Student: The target is a bacterial cold shock domain-containing protein.

Target sequence: MATSTIRTRGVVKWYDPRKGYGFITRQGAPQVFLHYSKLKSDFVPDIKAGDEVEFLCEQTGKGPVAHNVKLIHH

Starting antibody Fv, numbered sequentially along each chain: VH: QVQLVQSGAEVKKPGSSVKVSCKASGYIFTSARISWVRQAPGQGLEWIGGIFTNSGAANYNAKFQGRVTITVDKSTTTAYMELSSLRSEDTAVYFCARHLLDDDDGGADVWGQGTTVTVSS VL: DIQMTQSPSSLSASVGDRVTITCKASQSVFDFLAWYQQKPGKAPKFLIYADGYRGSGVPDRFSGSGSGTDFTLTISSLQPEDFATYFCQQFFLLFSTFGQGTKLEIK

In silico complex, binder last:
Amino acid sequence: MATSTIRTRGVVKWYDPRKGYGFITRQGAPQVFLHYSKLKSDFVPDIKAGDEVEFLCEQTGKGPVAHNVKLIHH
Amino acid sequence: QVQLVQSGAEVKKPGSSVKVSCKASGYIFTSARISWVRQAPGQGLEWIGGIFTNSGAANYNAKFQGRVTITVDKSTTTAYMELSSLRSEDTAVYFCARHLLDDDDGGADVWGQGTTVTVSS
Amino acid sequence: DIQMTQSPSSLSASVGDRVTITCKASQSVFDFLAWYQQKPGKAPKFLIYADGYRGSGVPDRFSGSGSGTDFTLTISSLQPEDFATYFCQQFFLLFSTFGQGTKLEIK
């Protein structure tokens, strides 16, 4: 498994607050799996579709997985 | 040091309610999720529910939906589990447990000492 | 709901033995699975994730593996302090579940 040290931005495609997972879309890159355990605690469970996030990306055999996910706050 | 300290043992009558506290210390309370797990005598572990301590959002095992309420008090860094309409089958040891967030795998890395609840007529 | 089924339910072994405990999920939990050890009268203790990440102070004789639906906890050489009950837990869903437990007894 390889986790990037570079933080990436994306937009929450969907997140199911009852199940605790969803996906993030990125421009020009595959969608990224989002699990509740990888969210910064300050933002759980407020995350929803359309939220802009930043995260570290781990490449896995089943696709990219987000780590240390933070909402981008304005 | 990280610690979860639970309230003392309770003896209850059927039909009553119990509220167990779980005082957290040694970490940023809002950085984690607290779950509640029970264990009947001689039995395995049964997940009751959990709460995101920052938002107060709670999730419950459907078996307990309608009878259990999990809450937090951020000012005292304490989580609570209240179980109503008690039955003899609710006799168990009740544990609270901490699940770290922020890139942790989400397992329960710290547990309270347990609270024995005995429901008898 | 995701059911977790452990095998065996109980097991007798000797100090020095290699022991394997399995956990099967009713649907994929990917690798969101944890193992716990519990001694009589005590709270459970986190041991290891399915990906092999061990908890603090957990000896390297404990190893975890598996993904999807089939998971294994292995103790490579049993020590006297390892006689306990072991539980798996899926945390893929917010509605978490435990396996029924595996009691490991001294022969």
């Amino acid at each position: 498994m390889a986790t990037s040290t570079i933080r990436t931005r994306g937009v929450v495609k969907w997140y199911d607050p009852r199940k605790g997972y969803g996906f993030i879309t990125r421009q020009g890159a595959p969608q990224v799996f989002l699990h509740y355990s990888k969210l910064k605690s300050d933002f759980v469970p407020d995350i929803k579709a359309g939220d802009e996030v930043e995260f570290l990306c781990e490449q896995t055999g089943k696709g990219p997985v987000a780590h240390n996910v933070k909402l981008i706050h304005h | 040091q990280v610690q979860l300290v639970q309230s003392g043992a309770e003896v209850k009558k059927p039909g009553s309610s119990v509220k167990v506290s779980c005082k957290a210390s040694g970490y940023i309370f809002t950085s984690a999720r607290i779950s509640w797990v029970r264990q009947a005598p001689g039995q395995g572990l049964e997940w009751i529910g959990g709460i995101f301590t920052n938002s107060g959002a709670a999730n419950y095992n459907a078996k307990f939906q309608g009878r259990v309420t999990i809450t937090v008090d951020k000012s005292t860094t304490t989580a609570y589990m209240e179980l109503s309409s008690l039955r003899s089958e609710d006799t168990a040891v009740y544990f609270c447990a901490r699940h770290l967030l922020d890139d942790d795998d989400g397992g329960a890395d710290v547990w309270g000492q347990g609270t024995t609840v005995t429901v008898s007529s | 709901d995701i059911q977790m089924t452990q095998s065996p339910s109980s097991l007798s072994a000797s100090v020095g033995d290699r022991v394997t405990i399995t956990c099967k999920a009713s649907q994929s939990v990917f690798d969101f699975l944890a193992w716990y050890q519990q001694k009589p009268g005590k709270a459970p203790k986190f041991l290891i994730y399915a990906d092999g990440y061990r908890g603090s102070g957990v000896p390297d004789r404990f190893s975890g593996s598996g993904s999807g639906t089939d998971f294994t906890l292995t103790i490579s050489s049993l020590q006297p302090e390892d006689f306990a009950t072991y539980f798996c837990q899926q945390f893929f869903l917010l509605f978490s579940t435990f396996g029924q437990g595996t009691k490991l007894e001294i022969k």

Tutor: The structures and binding effects, however plausible, are predictions rather than measurements.

Student: Does heavy-chain D102G + light-chain F32Y gain or lose affinity relative to the start?

Tutor: It gains predicted affinity, so both swaps stay. In CDR-H3, D102 hydrogen-bonds to target L39, K40 and S41; glycine bonds backbone to backbone with target S37, L39 and N68, perhaps helped by its flexibility. Light-chain Y32 keeps its predecessor's packing against target F33 and H35, but not K38. Neither swap can be credited alone.

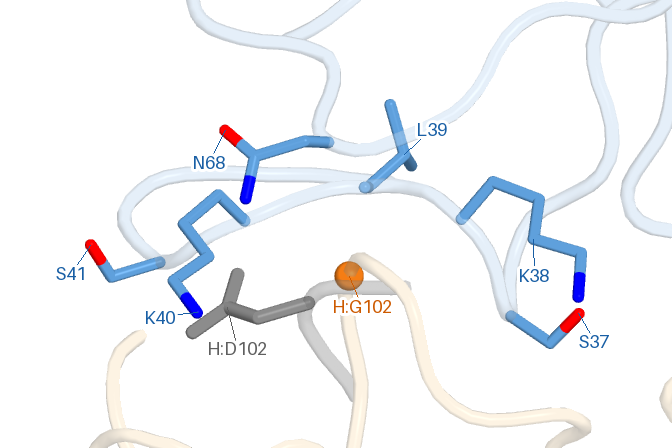
Heavy-chain D102G, old side chain gray and new orange, with target S37 through S41 and N68 in blue. Here and below, any dashes link polar atoms that lie close in one sampled model; the text counts only contacts that most of the models share.

Student: With heavy-chain H99Q + light-chain L94P, is binding tightened or loosened?

Tutor: Greatly loosened, by the look of the prediction, though no reliable pose emerges. Heavy-chain H99 has no stable contact to lose. Light-chain L94, in CDR-L3, lies against target K19, G20 and Y36 and bonds to K19's backbone. Proline lacks a backbone NH, but blaming it would be guesswork.

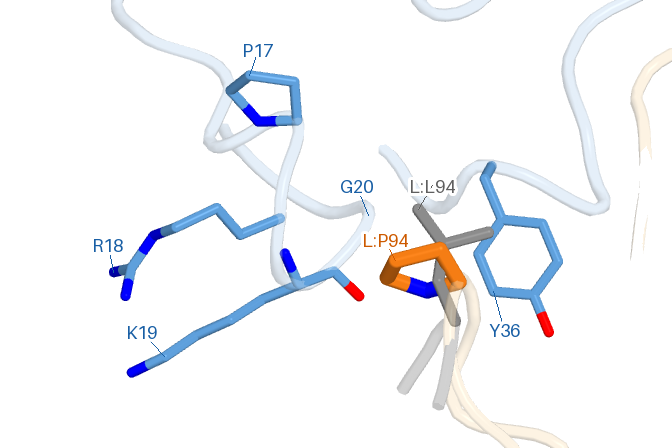
Light-chain L94P overlaid on the earlier pose, near target K19, G20 and Y36.

Student: If we make heavy-chain G102I + light-chain F30L, do we lose affinity?

Tutor: Yes, predicted affinity falls. Isoleucine rests against target K40 and keeps the backbone bond to S37, but loses those to L39 and N68; its branched side chain may restrict the loop. In CDR-L1, leucine trades target K62 for F33.

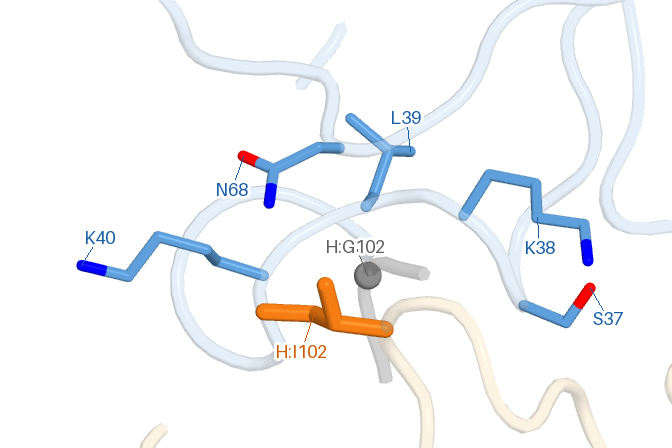
Heavy-chain G102I with target S37, L39, K40 and N68.

Student: How does heavy-chain G102Q + D103Y stack up against the best design so far?

Tutor: Behind it on predicted binding. Glutamine merely grazes target S37, giving up glycine's backbone bonds. Heavy-chain D103 brushes target K38, H67 and N68, whereas tyrosine finds no lasting partner, so the added bulk apparently buys nothing.

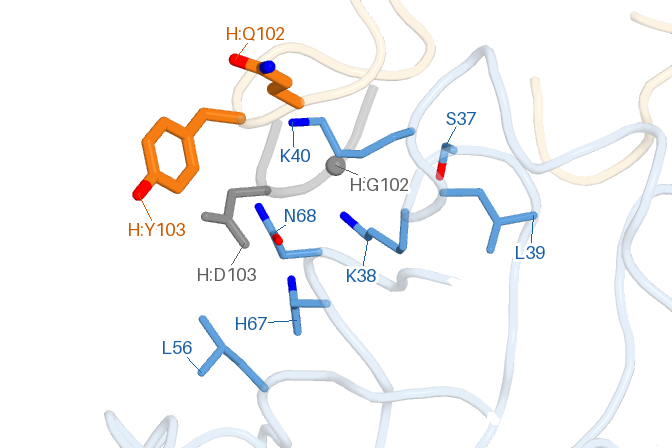
Heavy-chain G102Q + D103Y with target S37, K38, L39, H67 and N68.

Student: Does heavy-chain S55G + light-chain Y32F gain or lose affinity?

Tutor: Neither, as modelled, so it isn't adopted. In CDR-H2, glycine nearly lets go of target P45, which heavy-chain N54 picks up. Phenylalanine meets target F33 and H35 as tyrosine does, suggesting the hydroxyl is dispensable here.

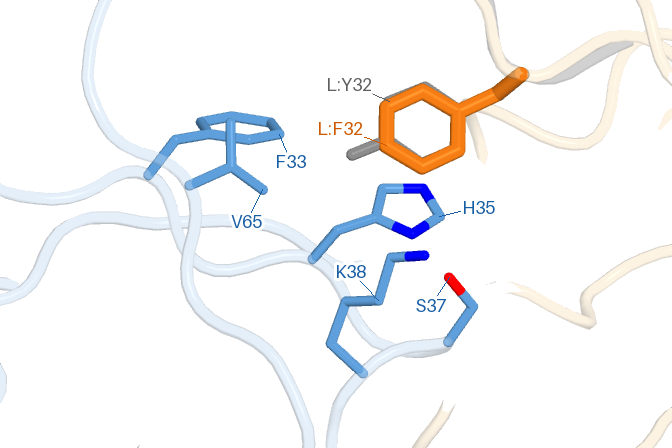
Light-chain Y32F with target F33 and H35.

Student: Does heavy-chain D105V + light-chain F30L tighten or loosen binding?

Tutor: Seemingly neither, in the prediction. Valine loses aspartate's faint contact with target S37 and K38, and leucine again moves from target K62 to F33. That tolerance points toward heavy-chain G102I as the earlier liability.

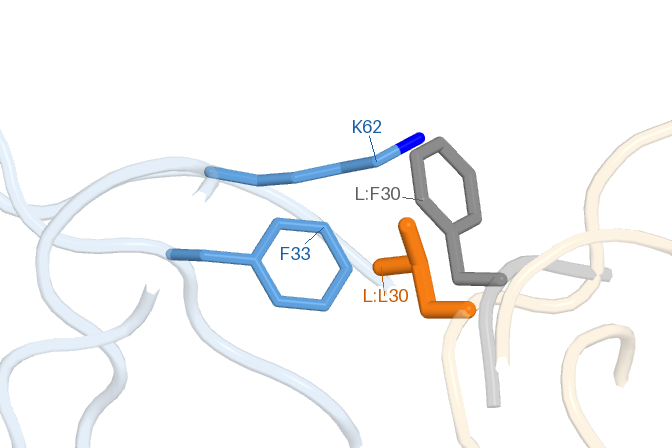
Light-chain F30L with target F33 and K62.

Student: Do we lose affinity with light-chain F91R + L94F?

Tutor: Yes, computed affinity falls sharply. Arginine's backbone still bonds to target Y36 but no longer to H35, and phenylalanine at 94 loses the packing on target K19. Heavy-chain L101 and G102 also lose target S37 and N68, respectively, so the disturbance seems to spread between loops.

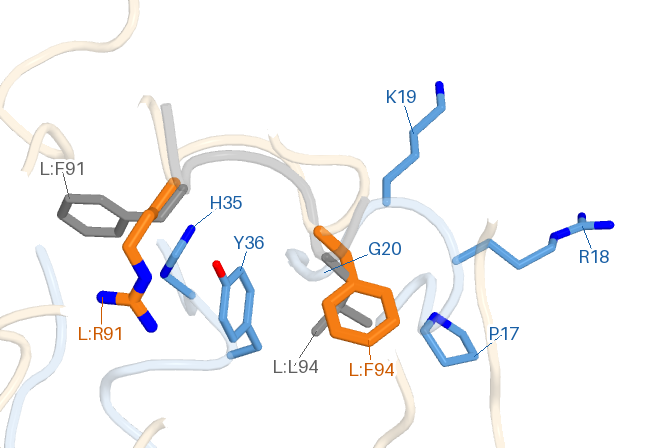
Light-chain F91R + L94F with target K19, G20, H35 and Y36.

Student: Where does heavy-chain G102I + light-chain L94T stand against the best design so far?

Tutor: Behind it, as predicted. Threonine adds a hydrogen bond to the backbone of target R18 but stops packing against K19 and G20. Isoleucine makes no steady contact. A new salt bridge between heavy-chain D104 and target K38 apparently cannot repay the lost packing and backbone bonds.

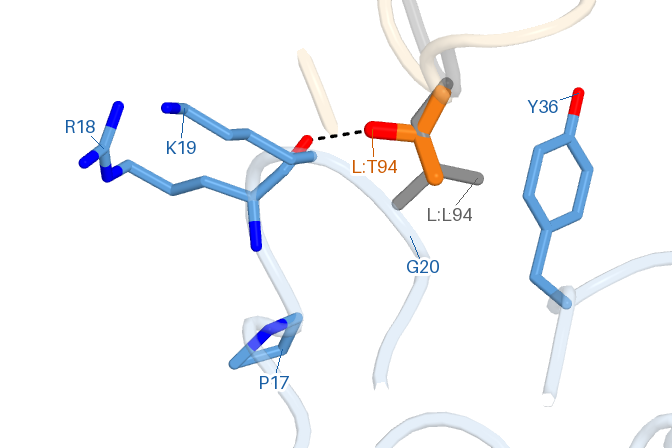
Light-chain L94T with target R18, K19, G20 and Y36.

Student: Is affinity gained or lost with light-chain Y32F + F92M?

Tutor: Neither is predicted, so we keep neither swap. The ring at 32 still meets target F33 and H35. Methionine retains packing on target Y21 and F33 and the backbone bond to H35, though it no longer packs against that histidine. A flexible hydrophobic side chain seems adequate on this aromatic patch.

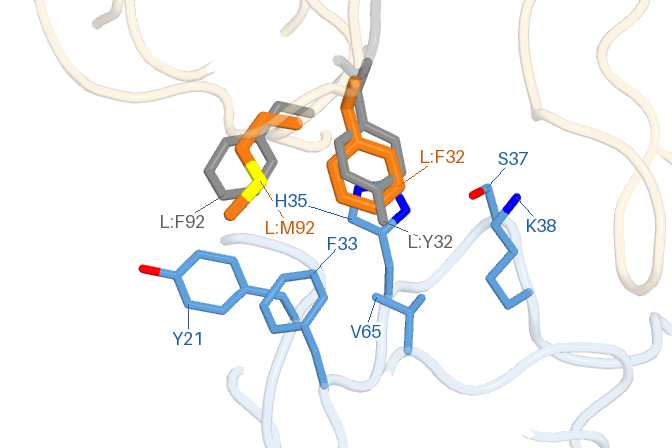
Light-chain Y32F + F92M with target Y21, F33 and H35.

Student: With light-chain L93S + L94P, is binding tightened or loosened?

Tutor: Tightened, by the look of the prediction, and this becomes the best design so far. Serine gives up leucine's packing on target K19 and Y21, while its backbone bonds to Y36. Proline forfeits the backbone bond to target K19 but nestles against R18 as well as K19, G20 and Y36. Light-chain F95 also reaches target R18, while light-chain F91 loses its bond to target H35. Proline's rigidity may shape the loop favorably beside serine; the earlier proline candidate instead has light-chain L93 and heavy-chain H99Q.

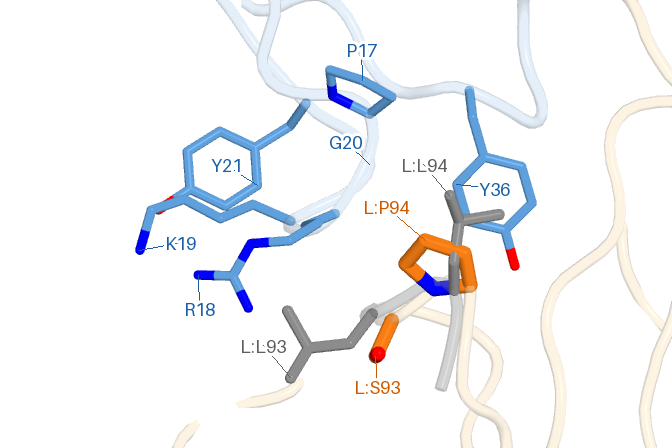
Light-chain L93S + L94P with target R18 through Y21 and Y36.

Student: If we now make heavy-chain G106T + light-chain F30L, do we lose affinity?

Tutor: No, predicted affinity holds, with no gain to carry forward. Threonine drops glycine's glancing contact with target S37, and leucine again exchanges target K62 for F33. Heavy-chain L101 leaves target S41 and light-chain F92 leaves target F33, without evident net cost.

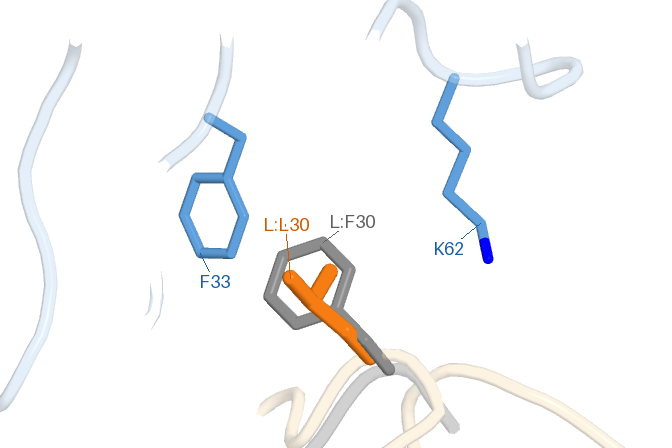
Light-chain F30L beside target F33 and K62.

Student: How does heavy-chain G102Q + light-chain Y32W compare with the best design so far?

Tutor: Far behind on modelled binding. Tryptophan keeps the aromatic packing and adds hydrogen bonds to target H35 and S37. Glutamine touches target K40 but loses the backbone bonds to S37 and N68, and heavy-chain D103 also releases target N68. This fits a preference for glycine, though tryptophan's bulk may contribute.

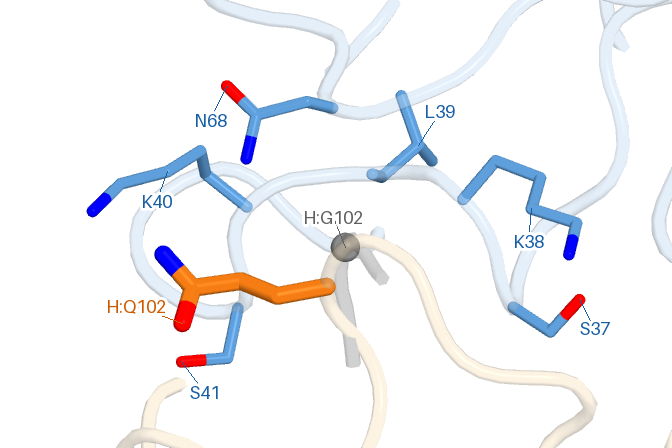
Heavy-chain G102Q with target S37, L39, K40 and N68.

Student: Does heavy-chain L101Y + light-chain F91W gain or lose affinity?

Tutor: It loses predicted affinity. Tyrosine keeps leucine's contact with target S41 but not S37, while tryptophan adds packing on target H35 and S37. Light-chain P94 and F95 both come away from target R18, so the larger side chains may shift how the antibody sits.

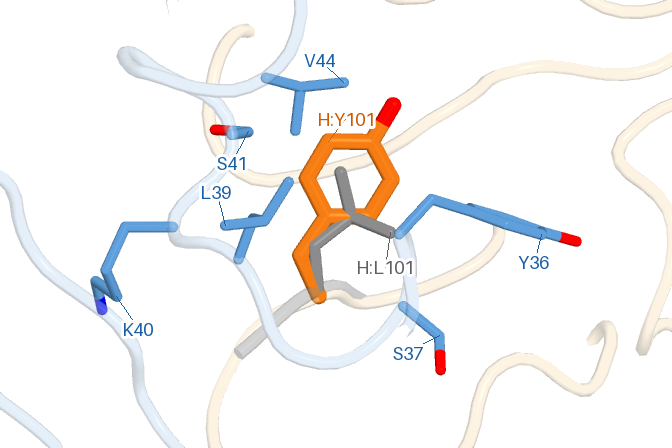
Heavy-chain L101Y with target S37 and S41.

Student: Is binding tighter or looser with light-chain Y32F + P94L?

Tutor: Much looser, the prediction suggests. Phenylalanine keeps its packing and adds target K38, and leucine touches the same residues as proline. However, light-chain S93 loses its bond to target Y36, and light-chain F95 leaves target R18. Since Y32F is tolerated in earlier candidates, the likelier cause is that proline holds its neighbors in place.

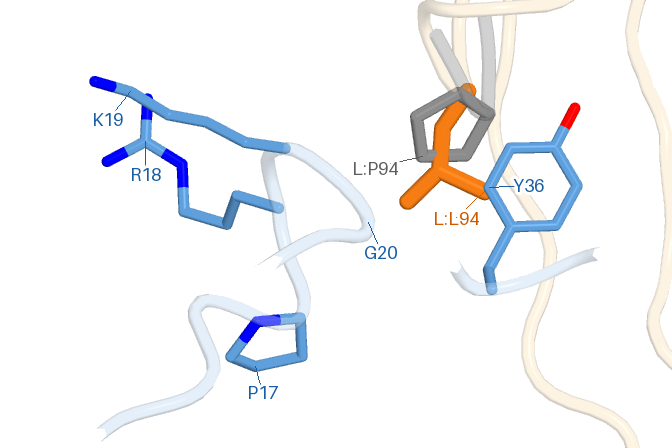
Light-chain P94L with target R18, K19, G20 and Y36.

Student: Would heavy-chain R33Y + light-chain P94V cost us affinity?

Tutor: Yes, expected affinity drops steeply. Heavy-chain R33 only skims target Y36, whereas light-chain P94 covers target R18 through G20 and Y36. Losing proline may matter again, but without a trustworthy pose, contacts cannot explain the result.

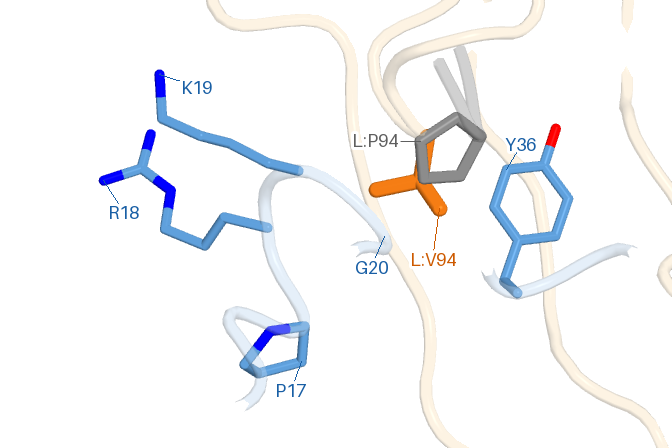
Light-chain P94V with target R18, K19, G20 and Y36.

Student: How does heavy-chain L100K + light-chain Y32S stack up?

Tutor: Far behind the best design so far in predicted binding. Lysine, like leucine, hardly reaches target S37. Serine loses tyrosine's packing on target F33 and only brushes H35, and light-chain S93 loses its bond to target Y36. The missing ring is a plausible cause, though the added charge could also hurt.

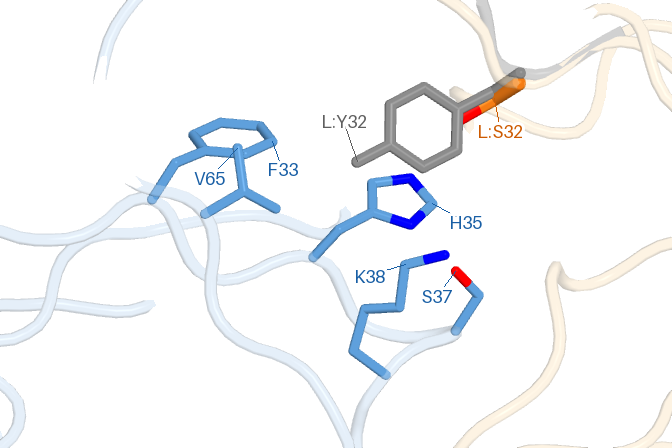
Light-chain Y32S with target F33 and H35.

Student: Does light-chain Y32T + S93G gain or lose affinity?

Tutor: It is predicted to lose a great deal, with no dependable pose to show why. Threonine removes the ring facing target F33 and H35, and glycine might slacken the backbone that bonds to target Y36.

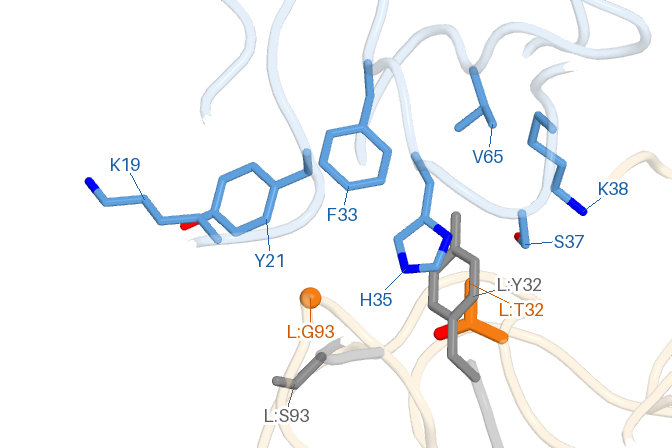
Light-chain Y32T + S93G with target F33, H35 and S37.

Student: Which candidate is best overall?

Tutor: The one carrying heavy-chain D102G and light-chain F32Y + L93S + L94P. Its predicted binding is far better than the start's, with moderate confidence in the interface.

Its sequence: VH: QVQLVQSGAEVKKPGSSVKVSCKASGYIFTSARISWVRQAPGQGLEWIGGIFTNSGAANYNAKFQGRVTITVDKSTTTAYMELSSLRSEDTAVYFCARHLLGDDDGGADVWGQGTTVTVSS VL: DIQMTQSPSSLSASVGDRVTITCKASQSVFDYLAWYQQKPGKAPKFLIYADGYRGSGVPDRFSGSGSGTDFTLTISSLQPEDFATYFCQQFFSPFSTFGQGTKLEIK

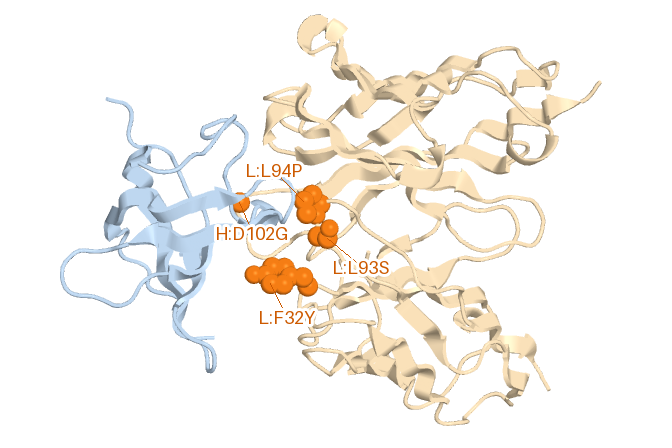
The final complex, target pale blue and binder pale orange, with changed side chains as orange spheres.

Student: What does this target want from a binder?

Tutor: The predictions favor glycine at heavy-chain 102, bonding backbone to backbone with target S37, L39 and N68, beside heavy-chain L101 on target S37 and S41. For the target's Y21, F33 and H35 patch, they favor tyrosine or phenylalanine at light-chain 32 and phenylalanine or methionine at light-chain 92. Against target R18 through G20 and Y36, they favor light-chain S93 and P94 together. Light-chain 30 accepts phenylalanine or leucine.

The swaps come in pairs, so individual blame is inferred. Still, the predictions argue against bulk at heavy-chain 102, small polar residues at light-chain 32, arginine or tryptophan at light-chain 91, and replacing light-chain P94 once serine sits beside it.